A nanobody against a MADF domain from Spiruromorpha

The surface that the nanobody covered was mostly helical, formed by two stretches of the target far apart in sequence. Aromatic side chains lay there among glutamates and glutamines, offering both greasy patches and hydrogen-bond partners. The target was a MADF domain-containing protein from Spiruromorpha, possibly just one domain of it.

Target sequence: MAVRNTYTERDERLMWEHVFERLQIGDEAAYKPKGLKLWEDFEATGRTNKTASSLATHFRKAMYDHIEEAKLSMEQQLYIANQLSLPLSKRQQKT

Starting nanobody: QVQLQESGGGLVQAGGSLRLSCAAAGRTSSILSMGWFRQAPGKEREFVGTMFWSSGSTYYADSVKGRFIISRDNAKNTVYLQMNSLKPEDTAVYYCAASLVEGTGGRPKTYWGQGTQVTVSS

All the structures and binding outcomes here were computed, and none was measured. Numbering runs sequentially along each chain and follows no antibody scheme. Every change was made in the nanobody, and each mutant was built from and compared with the template, the best design up to that point.

The first mutant had threonine in place of Ser57 and methionine in place of Arg107, and it was a large predicted loss. It could not be reliably placed on the target. In the template, Ser57 in CDR2 hydrogen-bonded to target Glu75, while Arg107 in CDR3 formed a salt bridge with target Glu28 and leaned on Tyr31. Methionine has no charge to offer that glutamate, though either change could have been responsible.

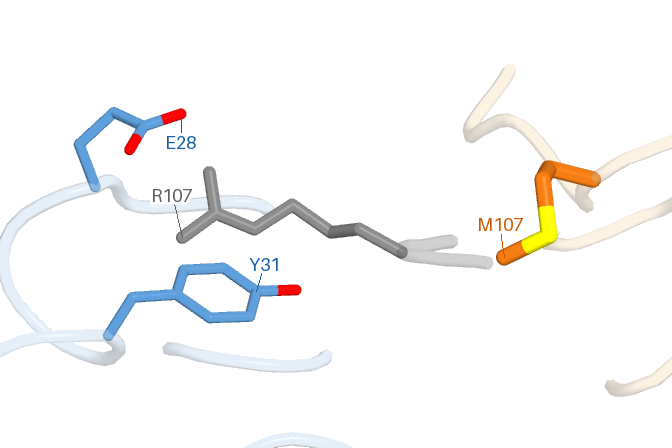
Methionine in place of Arg107, overlaid on the template's pose near target Glu28 and Tyr31, with the old side chain gray, the new one orange and target residues blue. Each close-up shows one of several predicted models, with close polar atoms joined by dashes; the text counts only contacts that most of the models share.

With threonine in place of both Ser33 and Glu102, the nanobody was predicted to bind better. Position 33 in CDR1 had only grazed target Gln24 and now grazed Tyr79 too. Position 102 in CDR3 made no lasting contact either way, and framework Glu44 lost its salt bridge to target Arg22. These contacts did little to explain the gain. Both threonines entered the template.

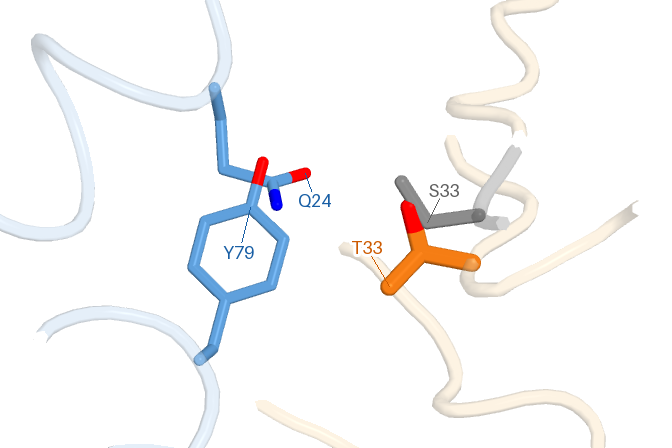
Threonine in place of Ser33, with target Gln24 and Tyr79.

Tyrosine in place of Phe52, together with aspartate in place of Ser57, made predicted binding much weaker. No dependable pose emerged. Phe52 in CDR2 had rested against target Phe20, Glu75, Gln76 and Tyr79, where an added hydroxyl may have been hard to accommodate. Aspartate would also have put a negative charge beside that same Glu75.

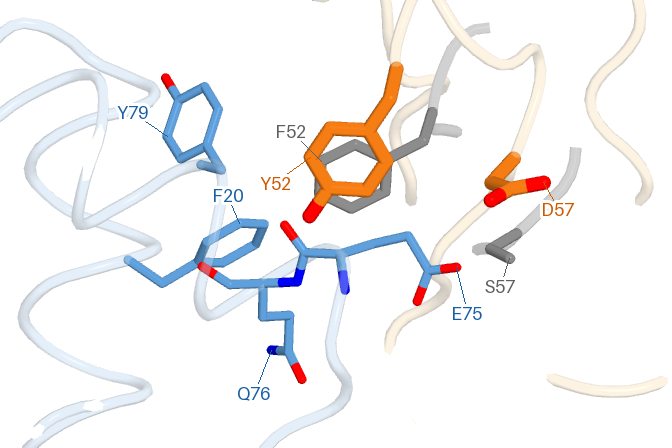
Tyrosine in place of Phe52 and aspartate in place of Ser57, with target Phe20, Glu75, Gln76 and Tyr79.

Next came leucine in place of Thr50 and serine in place of Thr110, a poorer predicted binder. Thr50 in CDR2 had touched target Phe20 and hydrogen-bonded to Gln24; leucine touched both but could not make the bond. Ser110 in CDR3 gained a hydrogen bond to the target's Gln24 backbone, and new polar contacts appeared elsewhere, without making up the difference. Leucine's extra bulk may have been the cost.

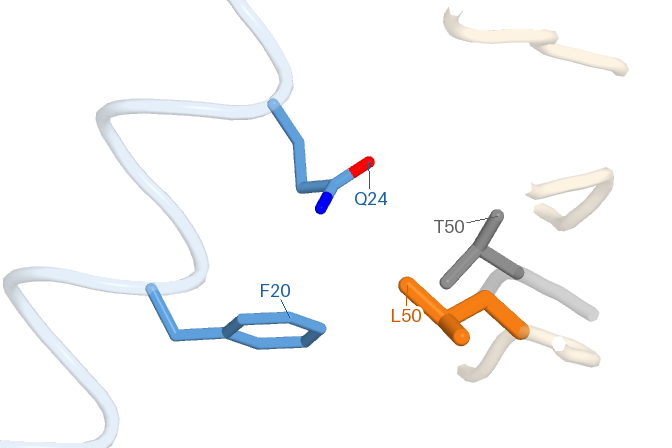
Leucine in place of Thr50, with target Phe20 and Gln24.

A mutant carrying leucine in place of Thr33 and histidine in place of Phe52 was far less likely to bind, by the model. Its position on the target was uncertain. Histidine put a polar ring where phenylalanine had met target Phe20 and Tyr79, and leucine added bulk where threonine had just brushed Gln24 and Tyr79. Either could have disturbed the fit.

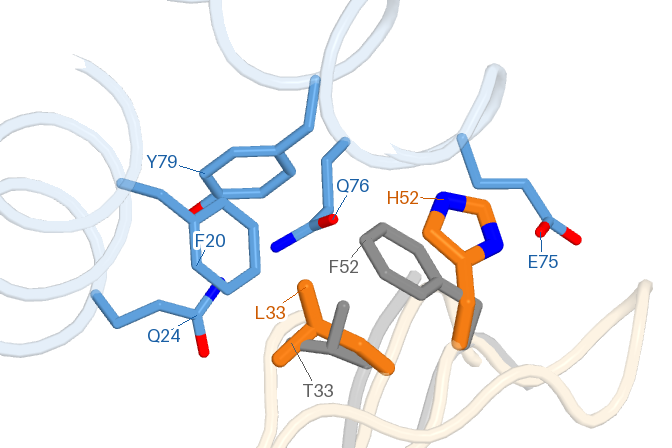
Histidine in place of Phe52 and leucine in place of Thr33, overlaid on the template's pose near target Phe20, Gln24 and Tyr79.

Serine in place of Phe52 and valine in place of Tyr59 brought a large predicted loss. The model settled on no convincing complex. Tyr59 in CDR2 had lain against target Glu17, Phe20, Glu21 and Gln76, hydrogen-bonding to Glu21. Both rings had covered target Phe20, so shrinking them together probably removed too much hydrophobic contact.

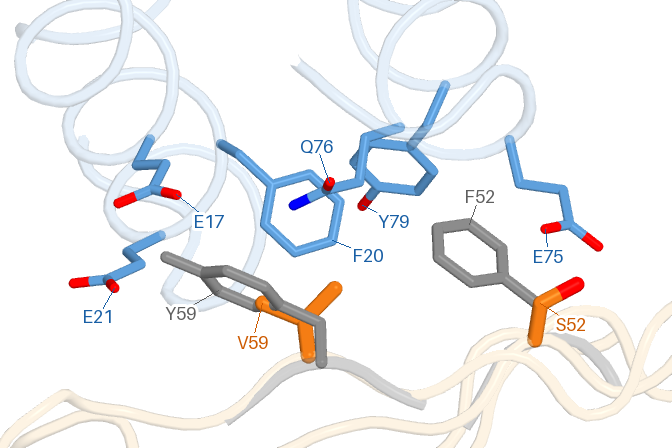
Valine in place of Tyr59 and serine in place of Phe52, overlaid on the template's pose near target Glu17, Phe20, Glu21 and Tyr79.

When tyrosine in place of Phe52 was paired with histidine in place of Ser55, the mutant was predicted to bind much worse. It had no trustworthy pose. Ser55 in CDR2 had supplied another hydrogen bond to target Glu75, which a bulky ring might not reproduce. Tyrosine at 52 had now fared badly twice, but each time beside a change to a serine that held this glutamate.

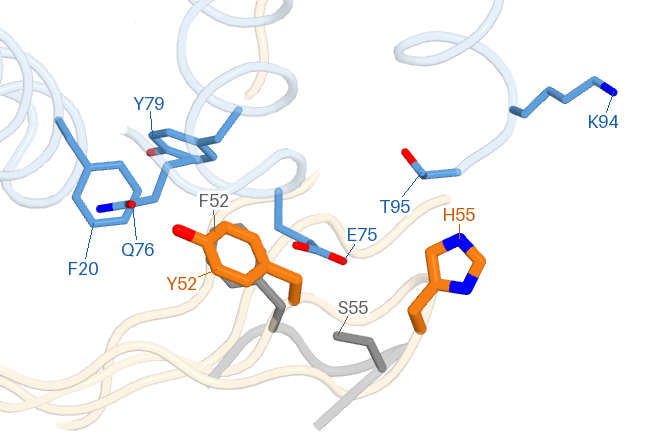
Tyrosine in place of Phe52 and histidine in place of Ser55, with target residues including Phe20, Glu75, Gln76 and Tyr79.

Phenylalanine in place of Tyr59 and tyrosine in place of Val101 gave a predicted gain. Without its hydroxyl, position 59 lost its hold on target Glu21, but the ring stayed against Glu17, Phe20 and Gln76. In CDR3, where valine had made no stable contact, Tyr101 reached target Asn82 with a hydrogen bond. That added reach may have helped, although neither change was tested alone. Both were carried forward.

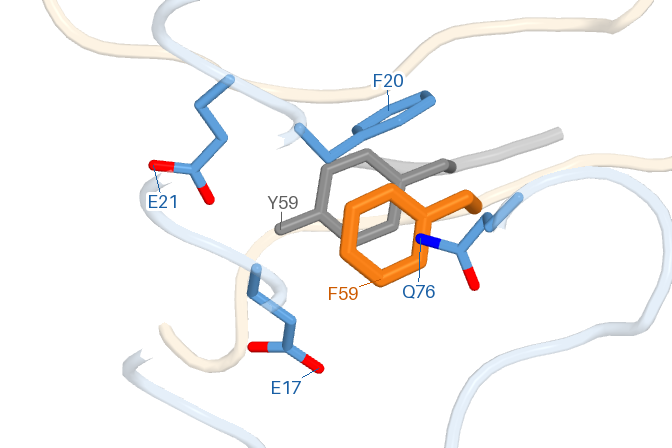
Phenylalanine in place of Tyr59, with target Glu17, Phe20, Glu21 and Gln76.

With leucine in place of Phe52 and glutamine in place of Ser99, predicted binding was stronger. Leucine kept the contacts with target Phe20 and Glu75 and gave up Gln76 and Tyr79. Ser99 in CDR3 had scarcely reached target Tyr79, whereas the longer glutamine hydrogen-bonded to it and to the Leu23 backbone, and lay against Gln24. Glutamine may thus have taken over where the ring withdrew. This mutant became the template.

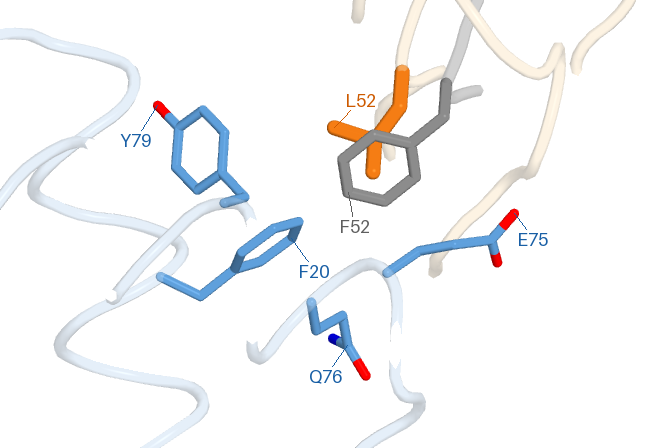
Leucine in place of Phe52, with target Phe20, Glu75, Gln76 and Tyr79.

Tryptophan in place of Phe59 and asparagine in place of Arg107 made a far poorer predicted binder. Tryptophan stayed on target Phe20 and added hydrogen bonds to Ser73 and Gln76, but the nanobody's Leu52 lost touch with Phe20. Asn107 still met target Tyr31, without the salt bridge to Glu28. Crowding by the larger ring, the missing charge, or both could have outweighed the new bonds.

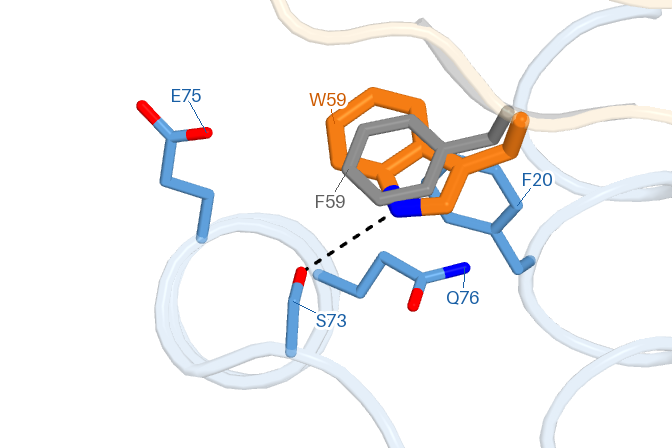
Tryptophan in place of Phe59, with target Phe20, Ser73, Glu75 and Gln76.

The mutant with methionine in place of Thr50 and glutamine in place of Leu52 was predicted to bind far worse. Methionine touched target Phe20 and Gln24 but dropped threonine's hydrogen bond. Glutamine only skimmed target Phe20, Glu75 and Tyr79, where leucine had sat firmly against the first two. Polar contacts gained elsewhere did not compensate, suggesting that snug nonpolar contact at 52 mattered more.

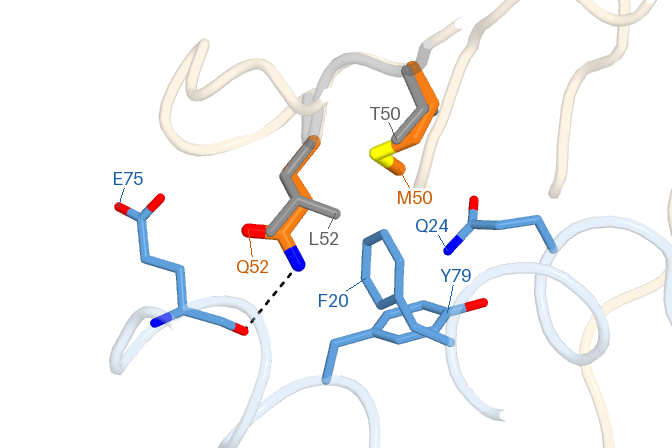
Methionine in place of Thr50 and glutamine in place of Leu52, with target Phe20, Gln24, Glu75 and Tyr79.

A large predicted loss followed from phenylalanine in place of Leu32 and methionine in place of Leu52. Position 32 in CDR1 rested on target Tyr79 before and after. Methionine kept target Phe20 but traded Glu75 for Tyr79, and the nanobody's Tyr101 lost its bond to target Asn82. Two new side chains against one tyrosine may have crowded it; simply staying hydrophobic was not enough.

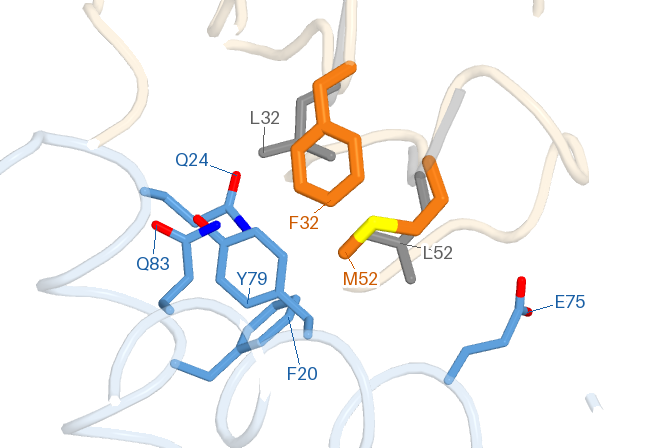
Methionine in place of Leu52 and phenylalanine in place of Leu32, with target Phe20, Gln24, Glu75, Tyr79 and Gln83.

Lysine in place of Thr50 and serine in place of Gln99 left the nanobody much less likely to bind, by the model. It adopted a different pose, in which neither residue kept a lasting contact, so their bonds to target Leu23, Gln24 and Tyr79 were gone. Earlier templates had managed with serine at 99, which cast suspicion on the long, charged lysine introduced beside target Phe20.

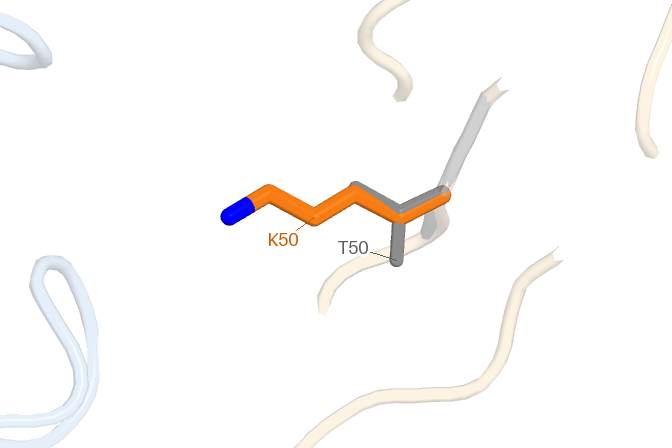
Lysine in place of Thr50, with the template overlaid on the mutant's pose and no target residue near enough to draw.

Predicted binding was far weaker with arginine in place of Phe59 and glycine in place of Thr110. The model could not position this mutant with any assurance. Arginine brought a charge where the ring had met target Phe20, Ser73 and Gln76. Glycine removed a side chain from a residue that had touched target Ile25 and bonded to the Gln24 backbone, and it may also have loosened CDR3.

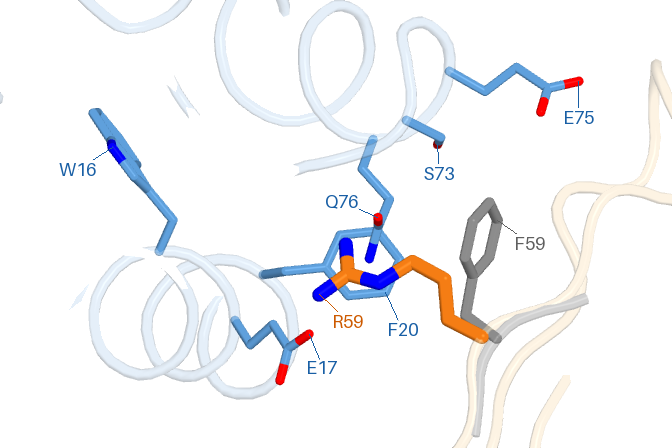
Arginine in place of Phe59, overlaid on the template's pose near target Phe20, Ser73, Glu75 and Gln76.

Alanine in place of Thr50 and serine in place of Phe59 left predicted binding about the same. Yet alanine only brushed target Gln24, serine only brushed Phe20 and Gln76, and the nanobody's Ser55 and Ser57 lost their hydrogen bonds to target Glu75, though Ser57 still touched it. The contacts did not explain this tolerance, but neither the hydroxyl at 50 nor the ring at 59 appeared indispensable. The template was retained.

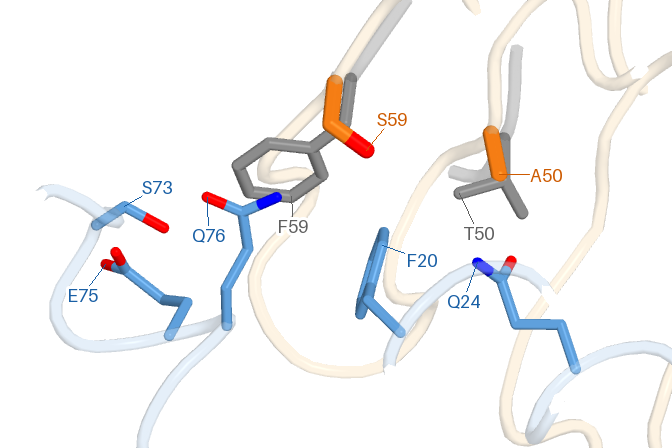
Serine in place of Phe59 and alanine in place of Thr50, with target Phe20, Gln24, Ser73, Glu75 and Gln76.

Lysine in place of Ser57 with tyrosine in place of Arg107 was a large predicted loss. Despite its opposite charge, lysine merely lay against target Glu75, and both serine hydrogen bonds to that glutamate disappeared. Tyr107 kept target Tyr31 but lost the Glu28 salt bridge, while framework Asp62 lost its own to target Arg13. Every replacement of Arg107 had fared badly, though always in company with another change.

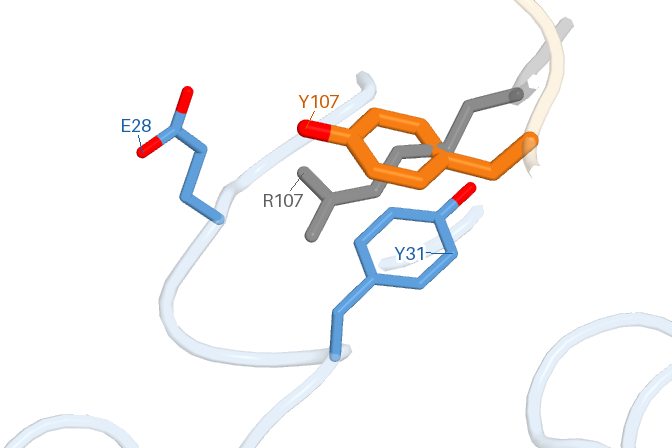
Tyrosine in place of Arg107, with target Glu28 and Tyr31.

The best design overall was therefore the template carrying Thr33, Leu52, Phe59, Gln99, Tyr101 and Thr102. It was a far better predicted binder than the starting nanobody, and its interface was modelled with confidence.

Final nanobody: QVQLQESGGGLVQAGGSLRLSCAAAGRTSSILTMGWFRQAPGKEREFVGTMLWSSGSTFYADSVKGRFIISRDNAKNTVYLQMNSLKPEDTAVYYCAAQLYTGTGGRPKTYWGQGTQVTVSS

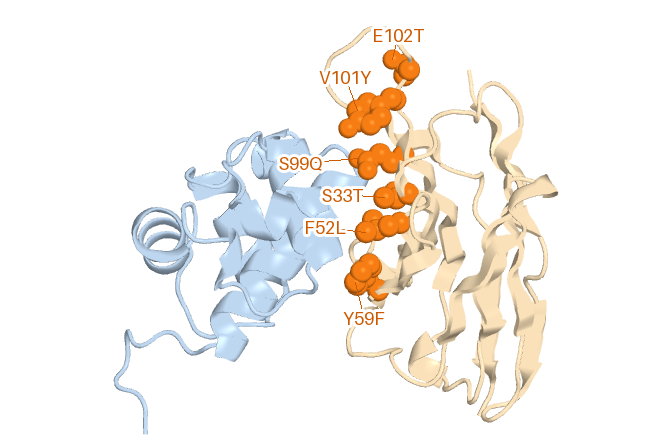
The whole final complex, with the target pale blue, the nanobody pale orange and the side chains that differ from the start as orange spheres.

So what did this target want? The changes came in pairs, so the lessons for single positions remained inferences. Over target Phe20, the predictions favored leucine or phenylalanine at nanobody position 52, a small residue at 50, and phenylalanine at 59, although serine was tolerated there alongside alanine at 50. They favored polar side chains with reach in CDR3: Gln99 toward target Tyr79 and the Leu23 backbone, Tyr101 toward Asn82 and Gln83, and Arg107 toward Glu28. Small serines at 55 and 57 suited target Glu75, while the nanobody's Phe37, Thr110 and Trp112 covered target Ile25.

The predictions argued against polar residues or methionine at 52, larger side chains at 50, 55 or 57, tryptophan or arginine at 59, and giving up the positive charge at 107. New hydrogen bonds were no guarantee of a predicted gain, and the favored designs added them while keeping target Phe20 covered and the salt bridge to Glu28 intact.